# Substitutions in a nanobody designed against a MaoC-like protein

The target is a MaoC-like domain-containing protein from Chloroflexota.

Target sequence: MTSYQPRGLHYEDFEIGYSMKTIGRTITETDIVNFAGLSGDFNRIHTDAVYAAKDSFGQRVAHGMLVQSIATGLAVQSGIMEGTVLAFRELTCKFSLPIFIGDTVHVELEVIDKKLFRRLGGGNIVIKYAVMNQDEKAVQRGEWVMLIKSRE

Starting nanobody, numbered sequentially rather than by an antibody scheme: EVQLLESGGGEVQPGGSLRLSCAASGFTLGNYESSWYRQAPGKQREWVSVIFDDGFTLYAESVKGRFTISRDNAKNTLYLQMSSLRAEDTAVYYCTSIIHRGPSLGDYEEYWGQGTLVTVKP

Predicted complex (target, then binder):
């Protein structure tokens, strides 16, 4: 009995130039507190409102890695990788602007290259991505390399 | 004094092409990210494209494949090459730059030009 069909795209479906824009997600204090607890990164700029108010950011700032983690989650939530990711192989990221509690992010991505590795049952998909805030400014950007299942 | 001055706007037929320029002064354009935004009458301002110091570019979906952002560092000038123009591309186009003034990512200033009008005839 088969009722579940994963939504994920296979290697062959990711043509160079394929692009998409995820839904948005608001970054909350809860997100920051949970990530601090999960990661152990309790730097005061993220977790101490009194300290952060005196810092150059002027308020608590989200961990760069929290925002990156949320970005990959938004891409997964879109369904394009559901059930078809074999490995997340490479990540590059340049940080451009801060994210504060209450900011909303979404991801814009584009496939810029691909290479099949038949012995692995899939191929690398090179994804150029940007994490955009509510003001249409990129706060993080770089490339993801995902090993994606081939149909073949 | 930081200034951004757009030029190259005008009237064009549907399907036509136009190149916008944005001359920057008071800072080195290639050290920072720069963007094009546009605003059609009665609409919210919308982002068009961005180019970063390392040459990384992004485009709004509505212009992807038709517009190209570029920069000439020797002339300290940002460009927007527009092709396959449509009526919905009619807008005032603004260039912007984000200039970081210190080591903190939150320590930045955003500068805007005054805009240049592009009209695609119906």
């Amino acid at each position: 009995m088969t009722s579940y069909q994963p939504r994920g795209l296979h290697y062959e479906d990711f043509e160079i130039g394929y692009s998409m824009k995820t839904i948005g997600r608001t970054i909350t204090e809860t997100d920051i507190v949970n990530f601090a607890g999960l990661s152990g990164d309790f730097n005061r700029i993220h977790t101490d409102a009194v300290y952060a108010a005196k810092d150059s950011f002027g308020q608590r700032v989200a961990h760069g890695m929290l925002v990156q983690s949320i970005a990959t989650g938004l891409a997964v939530q879109s369904g394009i990788m559901e059930g078809t990711v074999l490995a997340f192989r490479e990540l590059t990221c340049k940080f451009s602007l801060p994210i504060f509690i209450g900011d909303t992010v979404h991801v814009e991505l584009e496939v810029i290259d691909k290479k099949l590795f038949r012995r692995l049952g899939g191929g690398n998909i090179v994804i150029k991505y940007a994490v955009m805030n509510q003001d249409e400014k990129a706060v993080q950007r770089g490339e993801w390399v995902m090993l994606i299942k081939s149909r073949e | 004094e930081v200034q951004l001055l757009e030029s190259g706007g005008g009237e064009v037929q549907p399907g036509g092409s136009l190149r916008l320029s944005c001359a920057a002064s008071g800072f080195t354009l290639g050290n920072y990210e720069s963007s094009w935004y546009r605003q059609a009458p009665g609409k919210q301002r919308e982002w068009v494209s961005v180019i970063f110091d390392d040459g990384f570019t992004l485009y709004a979906e509505s212009v992807k494949g038709r517009f190209t952002i570029s920069r000439d560092n020797a002339k300290n000038t940002l460009y927007l090459q527009m092709s396959s123009l449509r009526a919905e591309d009619t807008a005032v186009y603004y260039c912007t730059s984000i200039i970081h003034r210190g080591p903190s990512l939150g320590d930045y200033e955003e500068y805007w030009g005054q805009g240049t009008l592009v009209t695609v005839k119906p």

All structures and outcomes described here come from computational prediction, not from experiment.

## 1. Tyr108 to Phe

The variant with Tyr108 to Phe, in the binder's CDR3, is predicted to bind about as tightly as the starting design. Both rings rest against target Leu97. Phenylalanine lacks only the hydroxyl of tyrosine, so the result suggests that this contact relies on the nonpolar ring and gains little from the polar tip. The starting sequence remains the working design.

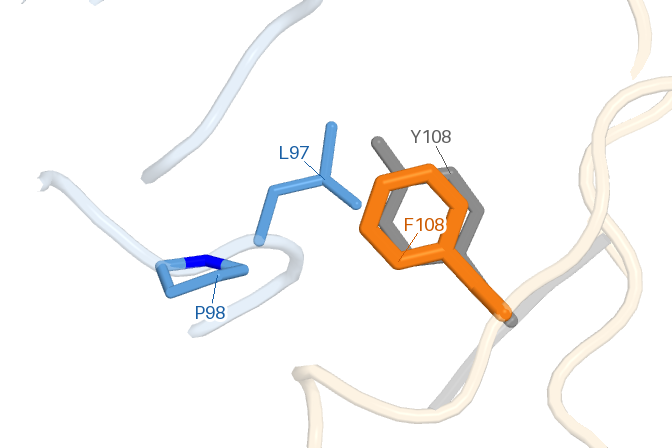
Binder Tyr108 to Phe beside target Leu97 and Pro98, with the old side chain in gray, the new one in orange and the target residues in blue. Here and below, any dashes link polar atoms that lie close in one sampled model; the text counts only contacts that most of the models share.

## 2. Gly106 to Tyr

With Gly106 to Tyr in CDR3, the binder is expected to hold the target less well. The glycine only grazes target Phe57 and Pro98, and the variant cannot be placed reliably on the target, so its contacts are unknown. A large ring may not fit here, or the loop may need a backbone shape that glycine adopts more easily. The substitution is dropped.

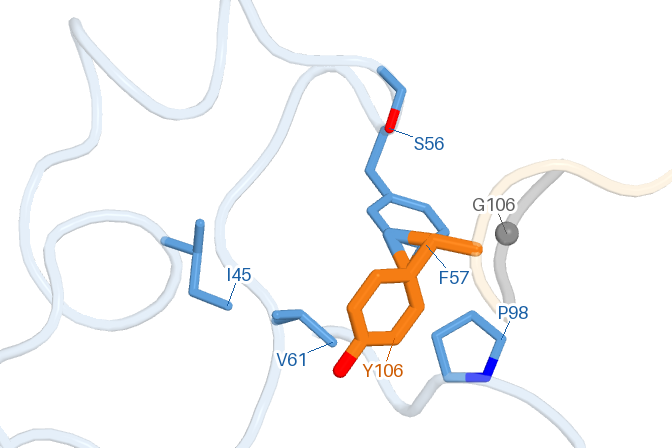
Binder Gly106 to Tyr, with target Ser56, Phe57 and Pro98 among the residues shown.

## 3. Leu58 to Ala

Leu58 to Ala, in CDR2, sends predicted binding sharply downward. The leucine lies against Ala130 on one of the target's strands, whereas the variant has no dependable binding arrangement. A small target residue such as Ala130 leaves room for a longer side chain from its partner, and shortening the leucine probably leaves that space unfilled. The working design keeps Leu58.

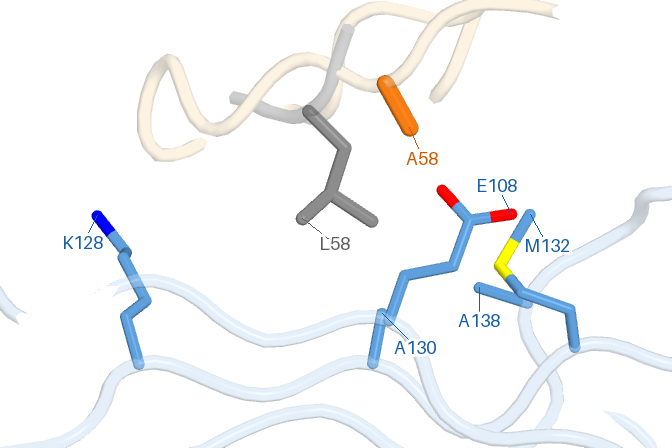
Binder Leu58 to Ala, shown with target Glu108, Lys128, Ala130, Met132 and Ala138.

## 4. Glu33 to Gln

In terms of modelled binding, the Glu33 to Gln variant is improved. This CDR1 glutamate makes only marginal contact with target Ser96, but the glutamine settles against target Ala138 and forms a hydrogen bond to its backbone.

The two side chains have nearly the same size and reach. An amide, however, can donate a hydrogen bond and is less costly to withdraw from water than a carboxylate, which plausibly makes it the better partner for the target backbone. Gln33 enters the working design.

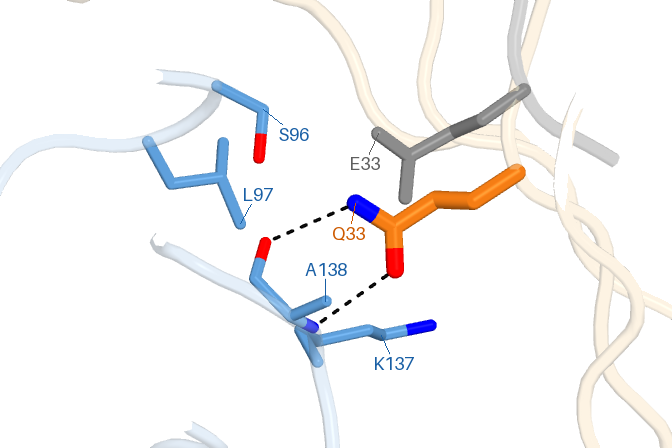
Binder Glu33 to Gln, shown with target Ser96, Leu97, Lys137 and Ala138.

## 5. Gln33 to Trp

Gln33 to Trp, at the same CDR1 position, is predicted to weaken binding greatly. It removes the amide that bonds to the backbone of target Ala138, and no trustworthy complex emerges for the variant. The likely difficulty is that a rigid, bulky indole cannot fit where the slender glutamine does. Gln33 is retained.

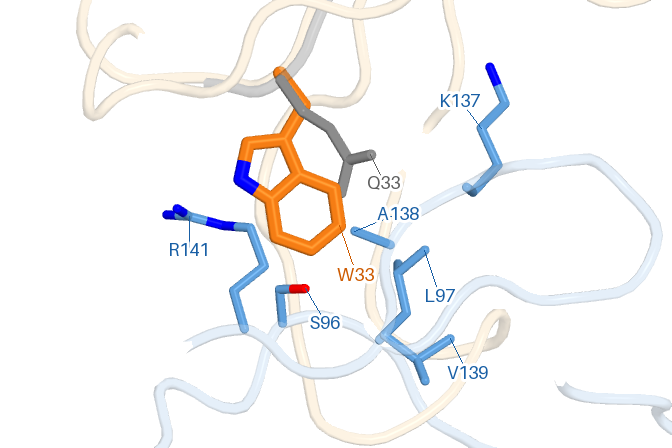
Binder Gln33 to Trp, superimposed on the earlier design's pose, with target residues including Ser96, Lys137, Ala138 and Arg141.

## 6. Phe52 to Ser

The Phe52 to Ser variant probably binds far less strongly, according to the prediction. In CDR2, the phenylalanine covers target Ala138 and Arg141. The serine still touches Arg141 and even forms a hydrogen bond with it, but no longer reaches Ala138. Elsewhere, binder Trp47, Phe56 and Lys64 acquire contacts with target Glu108, Ala130 and Ser19, respectively.

These additions suggest a shifted interface, and they do not make up the loss. The surface buried by the ring seems to be worth more than a new hydrogen bond, and Phe52 stays.

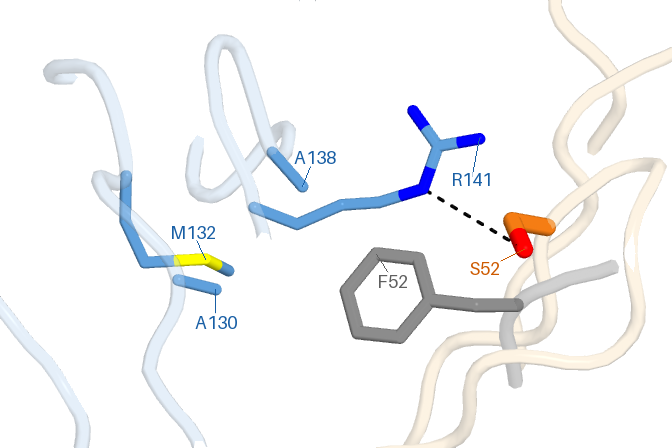
Binder Phe52 to Ser, shown with target Ala130, Met132, Ala138 and Arg141.

## 7. Gln33 to Asn and Ile99 to Val

The variant combining Gln33 to Asn in CDR1 with Ile99 to Val in CDR3 is computed to bind less tightly than the working design. Asn33 loses both the hydrogen bond and the close contact with target Ala138, and merely brushes target Ser96. Neither residue at binder position 99 engages the target consistently.

Asparagine carries the same amide on a chain one methylene shorter, so insufficient reach is a reasonable explanation, although the paired change prevents a firm attribution. Neither substitution is adopted in this trial.

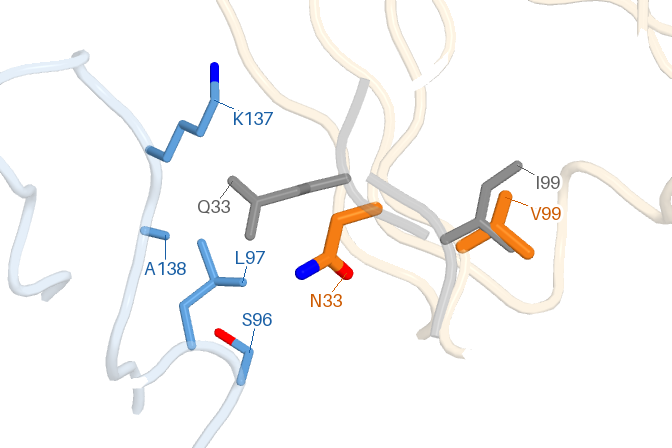
Binder Gln33 to Asn and Ile99 to Val, shown with target Ser96, Leu97, Lys137 and Ala138.

## 8. Ser34 to Thr and His100 to Lys

With Ser34 to Thr in CDR1 and His100 to Lys in CDR3, the binder is expected to lose affinity. Position 34 has no lasting target contact in either form. His100 sits against target Ser96 and forms a hydrogen bond to its backbone, while the lysine finds no stable partner. Binder Leu105 also loses its contacts with target Phe95, Ser96 and Leu97.

The histidine may therefore help to hold CDR3 against this stretch of the target, though an indirect effect of Thr34 cannot be excluded. Both substitutions are set aside.

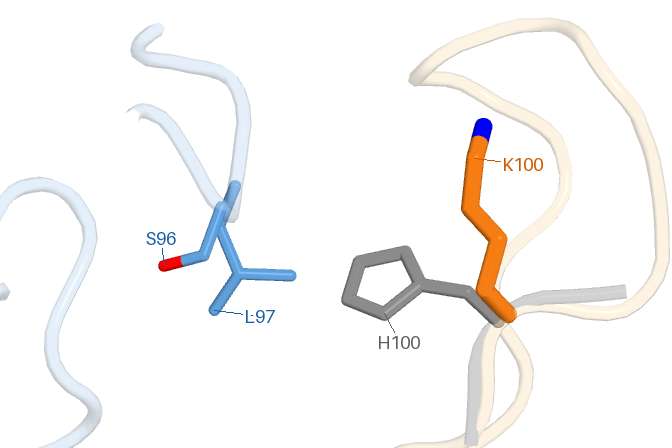
Binder His100 to Lys, shown with target Ser96 and Leu97.

## 9. Asp54 to Ser, Phe56 to Gln and Ser104 to Tyr

Together, Asp54 to Ser and Phe56 to Gln in CDR2 and Ser104 to Tyr in CDR3 lower predicted binding steeply. In the working design, Asp54 forms salt bridges with target Lys128 and Arg141, Phe56 leans on target Glu110 and Lys128, and Ser104 forms a hydrogen bond with target Ser56.

The variant's position on the target is too uncertain to yield contacts. It gives up a negative charge and an aromatic surface while enlarging a small polar residue, and any of these changes could be responsible. None is kept.

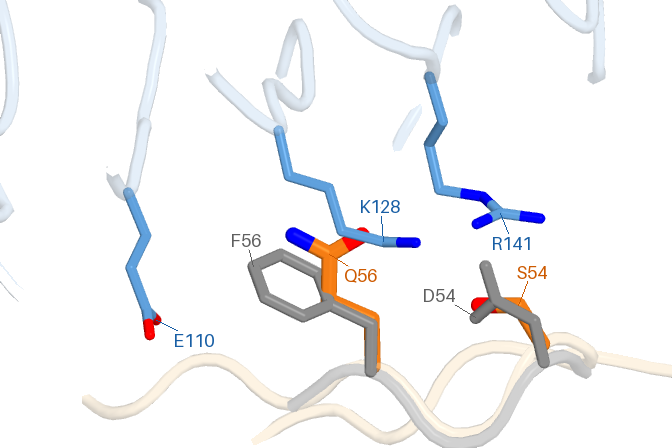
Binder Phe56 to Gln and Asp54 to Ser, superimposed on the earlier design's pose, with target Glu110, Lys128 and Arg141.

## 10. Tyr59 to Trp and Ile99 to Val

Modelled binding is improved in the variant carrying Tyr59 to Trp in CDR2 and Ile99 to Val in CDR3. The tyrosine only skims target Glu108, whereas Trp59 makes a hydrogen bond through its backbone to target Lys21. Position 99 again has no persistent target contact.

Because the new bond uses the main chain, the indole may act by adjusting how this part of CDR2 sits. Val99 has now appeared in both a less favored and a more favored variant, which points toward Trp59, but neither change is tested alone. Both join the working design.

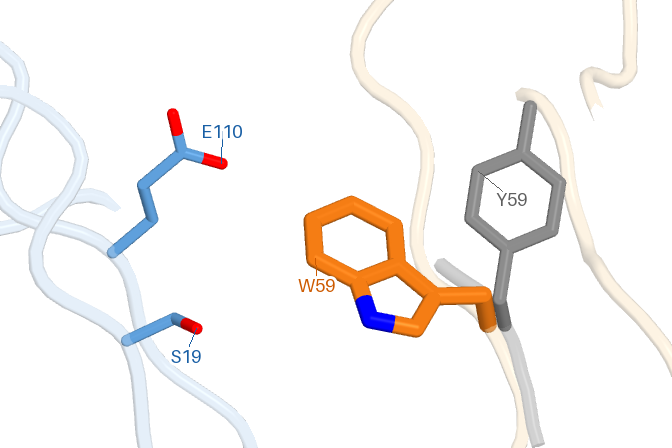
Binder Tyr59 to Trp, shown with target Ser19 and Glu110.

## 11. Phe56 to Glu

Phe56 to Glu, in CDR2, is predicted to weaken binding severely. The ring's contacts with target Glu110 and Lys128 disappear, and the new carboxylate lies near the similarly charged target Glu143. Salt bridges from binder Asp53 to target Lys94 and from binder Asp54 to target Lys128 are lost, as is the packing of binder Gln33 against target Ala138. New contacts from binder Tyr37 to target Glu136 and from binder Trp47 to target Met132 do not compensate.

Although a nearby lysine might seem to invite an acid, this patch carries both charges. Repulsion and the loss of the ring probably act together. The substitution is rejected.

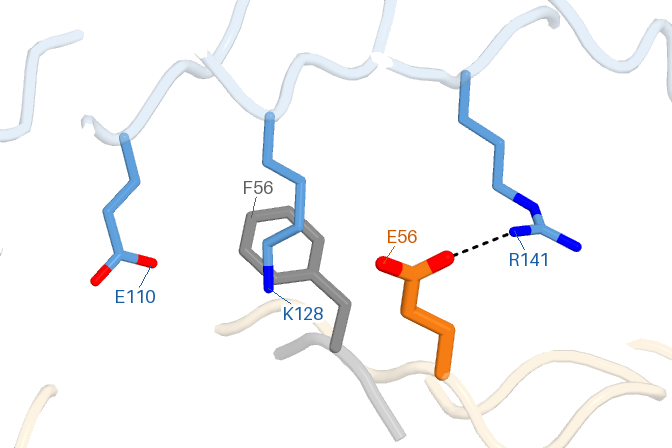
Binder Phe56 to Glu, shown with target Glu110, Lys128 and Arg141.

## 12. Asp53 to Thr and Leu58 to Trp

The variant with Asp53 to Thr and Leu58 to Trp, both in CDR2, is expected to bind much less strongly. Asp53 forms salt bridges with target Lys94 and Arg141, while the threonine maintains no contact. Leu58, which now lies against target Glu108 and Met132, gives way to a tryptophan that forms a hydrogen bond with Glu108 and spreads across target Glu108, Leu109, Glu110, Lys128 and Ala130.

Binder Gln33 loses its hold on target Ala138, and binder Asp54 exchanges target Lys128 for Lys94. Binder Trp47 and Phe56 gain contacts with target Met132 and Arg141, respectively. The missing charge, displacement by the larger ring, or both may outweigh these gains. Neither substitution is carried forward.

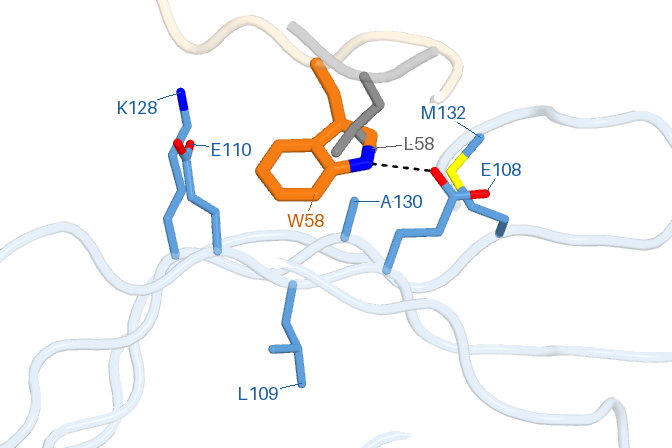
Binder Leu58 to Trp, shown with target Glu108, Leu109, Glu110, Lys128, Ala130 and Met132.

## 13. Phe56 to Trp

The Phe56 to Trp variant is predicted to bind more tightly than the working design. This CDR2 tryptophan preserves the contacts with target Glu110 and Lys128, extends to target Tyr129 and Ala130, and adds a hydrogen bond to the same Glu110.

An indole offers both a broader face and an NH donor suited to a carboxylate. Taken with the glutamate result, this suggests that the site prefers a large, uncharged aromatic residue. Trp56 enters the working design.

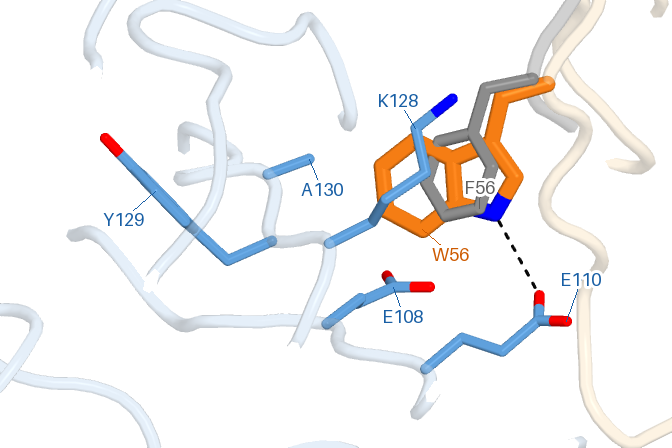
Binder Phe56 to Trp, shown with target Glu108, Glu110, Lys128, Tyr129 and Ala130.

## 14. Arg101 to Leu, Glu109 to Arg and Glu110 to Asp

With Arg101 to Leu, Glu109 to Arg and Glu110 to Asp, all in its CDR3, the binder is computed to gain affinity. Positions 101 and 109 make no sustained target contact before or after, and binder Asp110 keeps the salt bridge that the glutamate makes with target Lys137.

The contacts do not explain the gain. A change in loop shape or charge distribution is possible, but no single substitution can be credited. All three pass into the working design.

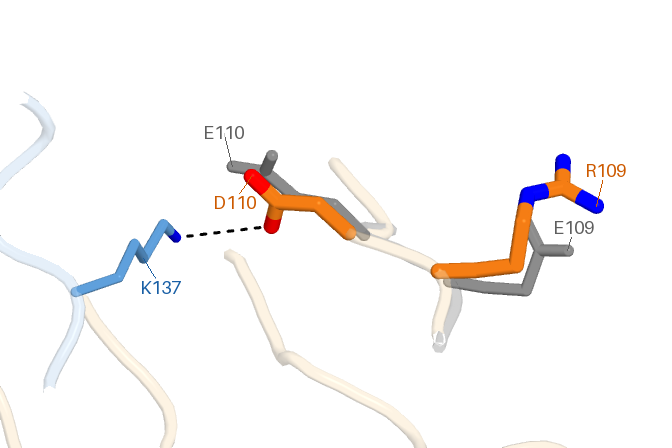
Binder Glu110 to Asp and Glu109 to Arg, shown with target Lys137.

## 15. Ser35 to Phe, Asp54 to Asn and Asp107 to Tyr

Ser35 to Phe in CDR1, Asp54 to Asn in CDR2 and Asp107 to Tyr in CDR3 together cause a large fall in predicted binding. Beforehand, Ser35 lightly contacts target Lys137, Asp54 pairs with target Lys128 and Arg141, and Asp107 has no regular target partner. The variant gives no reliable complex.

Neutralizing Asp54 would remove its salt bridges, and Phe35 might crowd the interface. Both variants lacking Asp54 fare very poorly, but each carries other changes, so its importance remains an inference. The working design is unchanged.

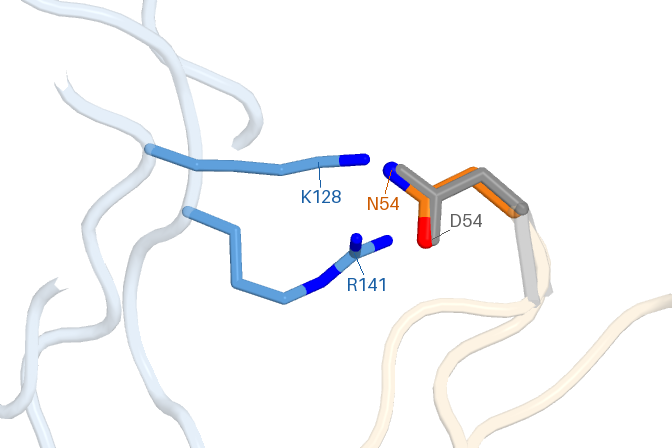
Binder Asp54 to Asn, superimposed on the earlier design's pose, with target Lys128 and Arg141.

## The final design and what the target favors

The best design is the one from trial 14. It carries Glu33 to Gln, Phe56 to Trp, Tyr59 to Trp, Ile99 to Val, Arg101 to Leu, Glu109 to Arg and Glu110 to Asp. Its interface is modelled with confidence, and it is predicted to bind far better than the starting nanobody.

Final sequence: EVQLLESGGGEVQPGGSLRLSCAASGFTLGNYQSSWYRQAPGKQREWVSVIFDDGWTLWAESVKGRFTISRDNAKNTLYLQMSSLRAEDTAVYYCTSIVHLGPSLGDYRDYWGQGTLVTVKP

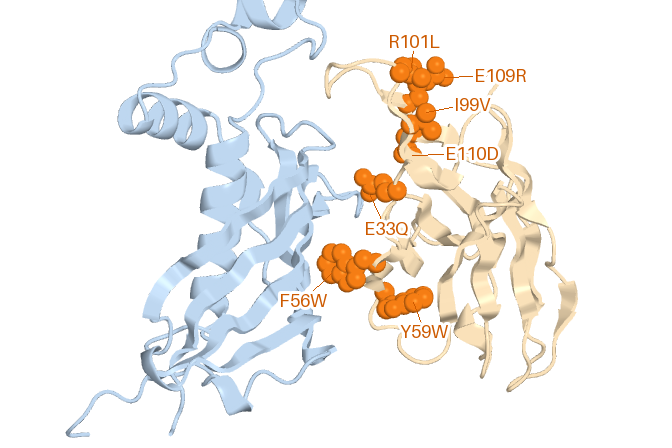
The final complex, with the target in pale blue, the binder in pale orange and the side chains that differ from the start as orange spheres.

The predictions favor a CDR2 that combines nonpolar surface with well-placed negative charge. Binder Phe52 covers target Ala138 and Arg141, and Leu58 meets target Glu108 and Met132. Trp56 lies over target Lys128 through Ala130 while bonding to target Glu110. Binder Asp53 and Asp54 complement target Lys94, Lys128 and Arg141, although neither acid is tested alone, and the backbone of Trp59 reaches target Lys21.

In CDR1, position 33 favors a neutral amide long enough to reach the backbone of target Ala138. In CDR3, the favored design holds His100 against target Ser96, Ser104 by target Ser56 and an acid at position 110 opposite target Lys137. Binder Ile98, Leu105 and Tyr108 provide nonpolar contact along target Phe95 through Pro98, with phenylalanine serving about as well at position 108. Framework Tyr37 and Trp47 meet the target loop from Asp135 to Lys137, but neither is varied.

The predictions argue against small residues at binder positions 52 and 58, bulky rings at 33 and 106, and negative charge at 56. Less directly, they discourage shortening Gln33 or replacing Asp53, Asp54 or His100. Added contacts are favored here when the established packing and salt bridges survive alongside them.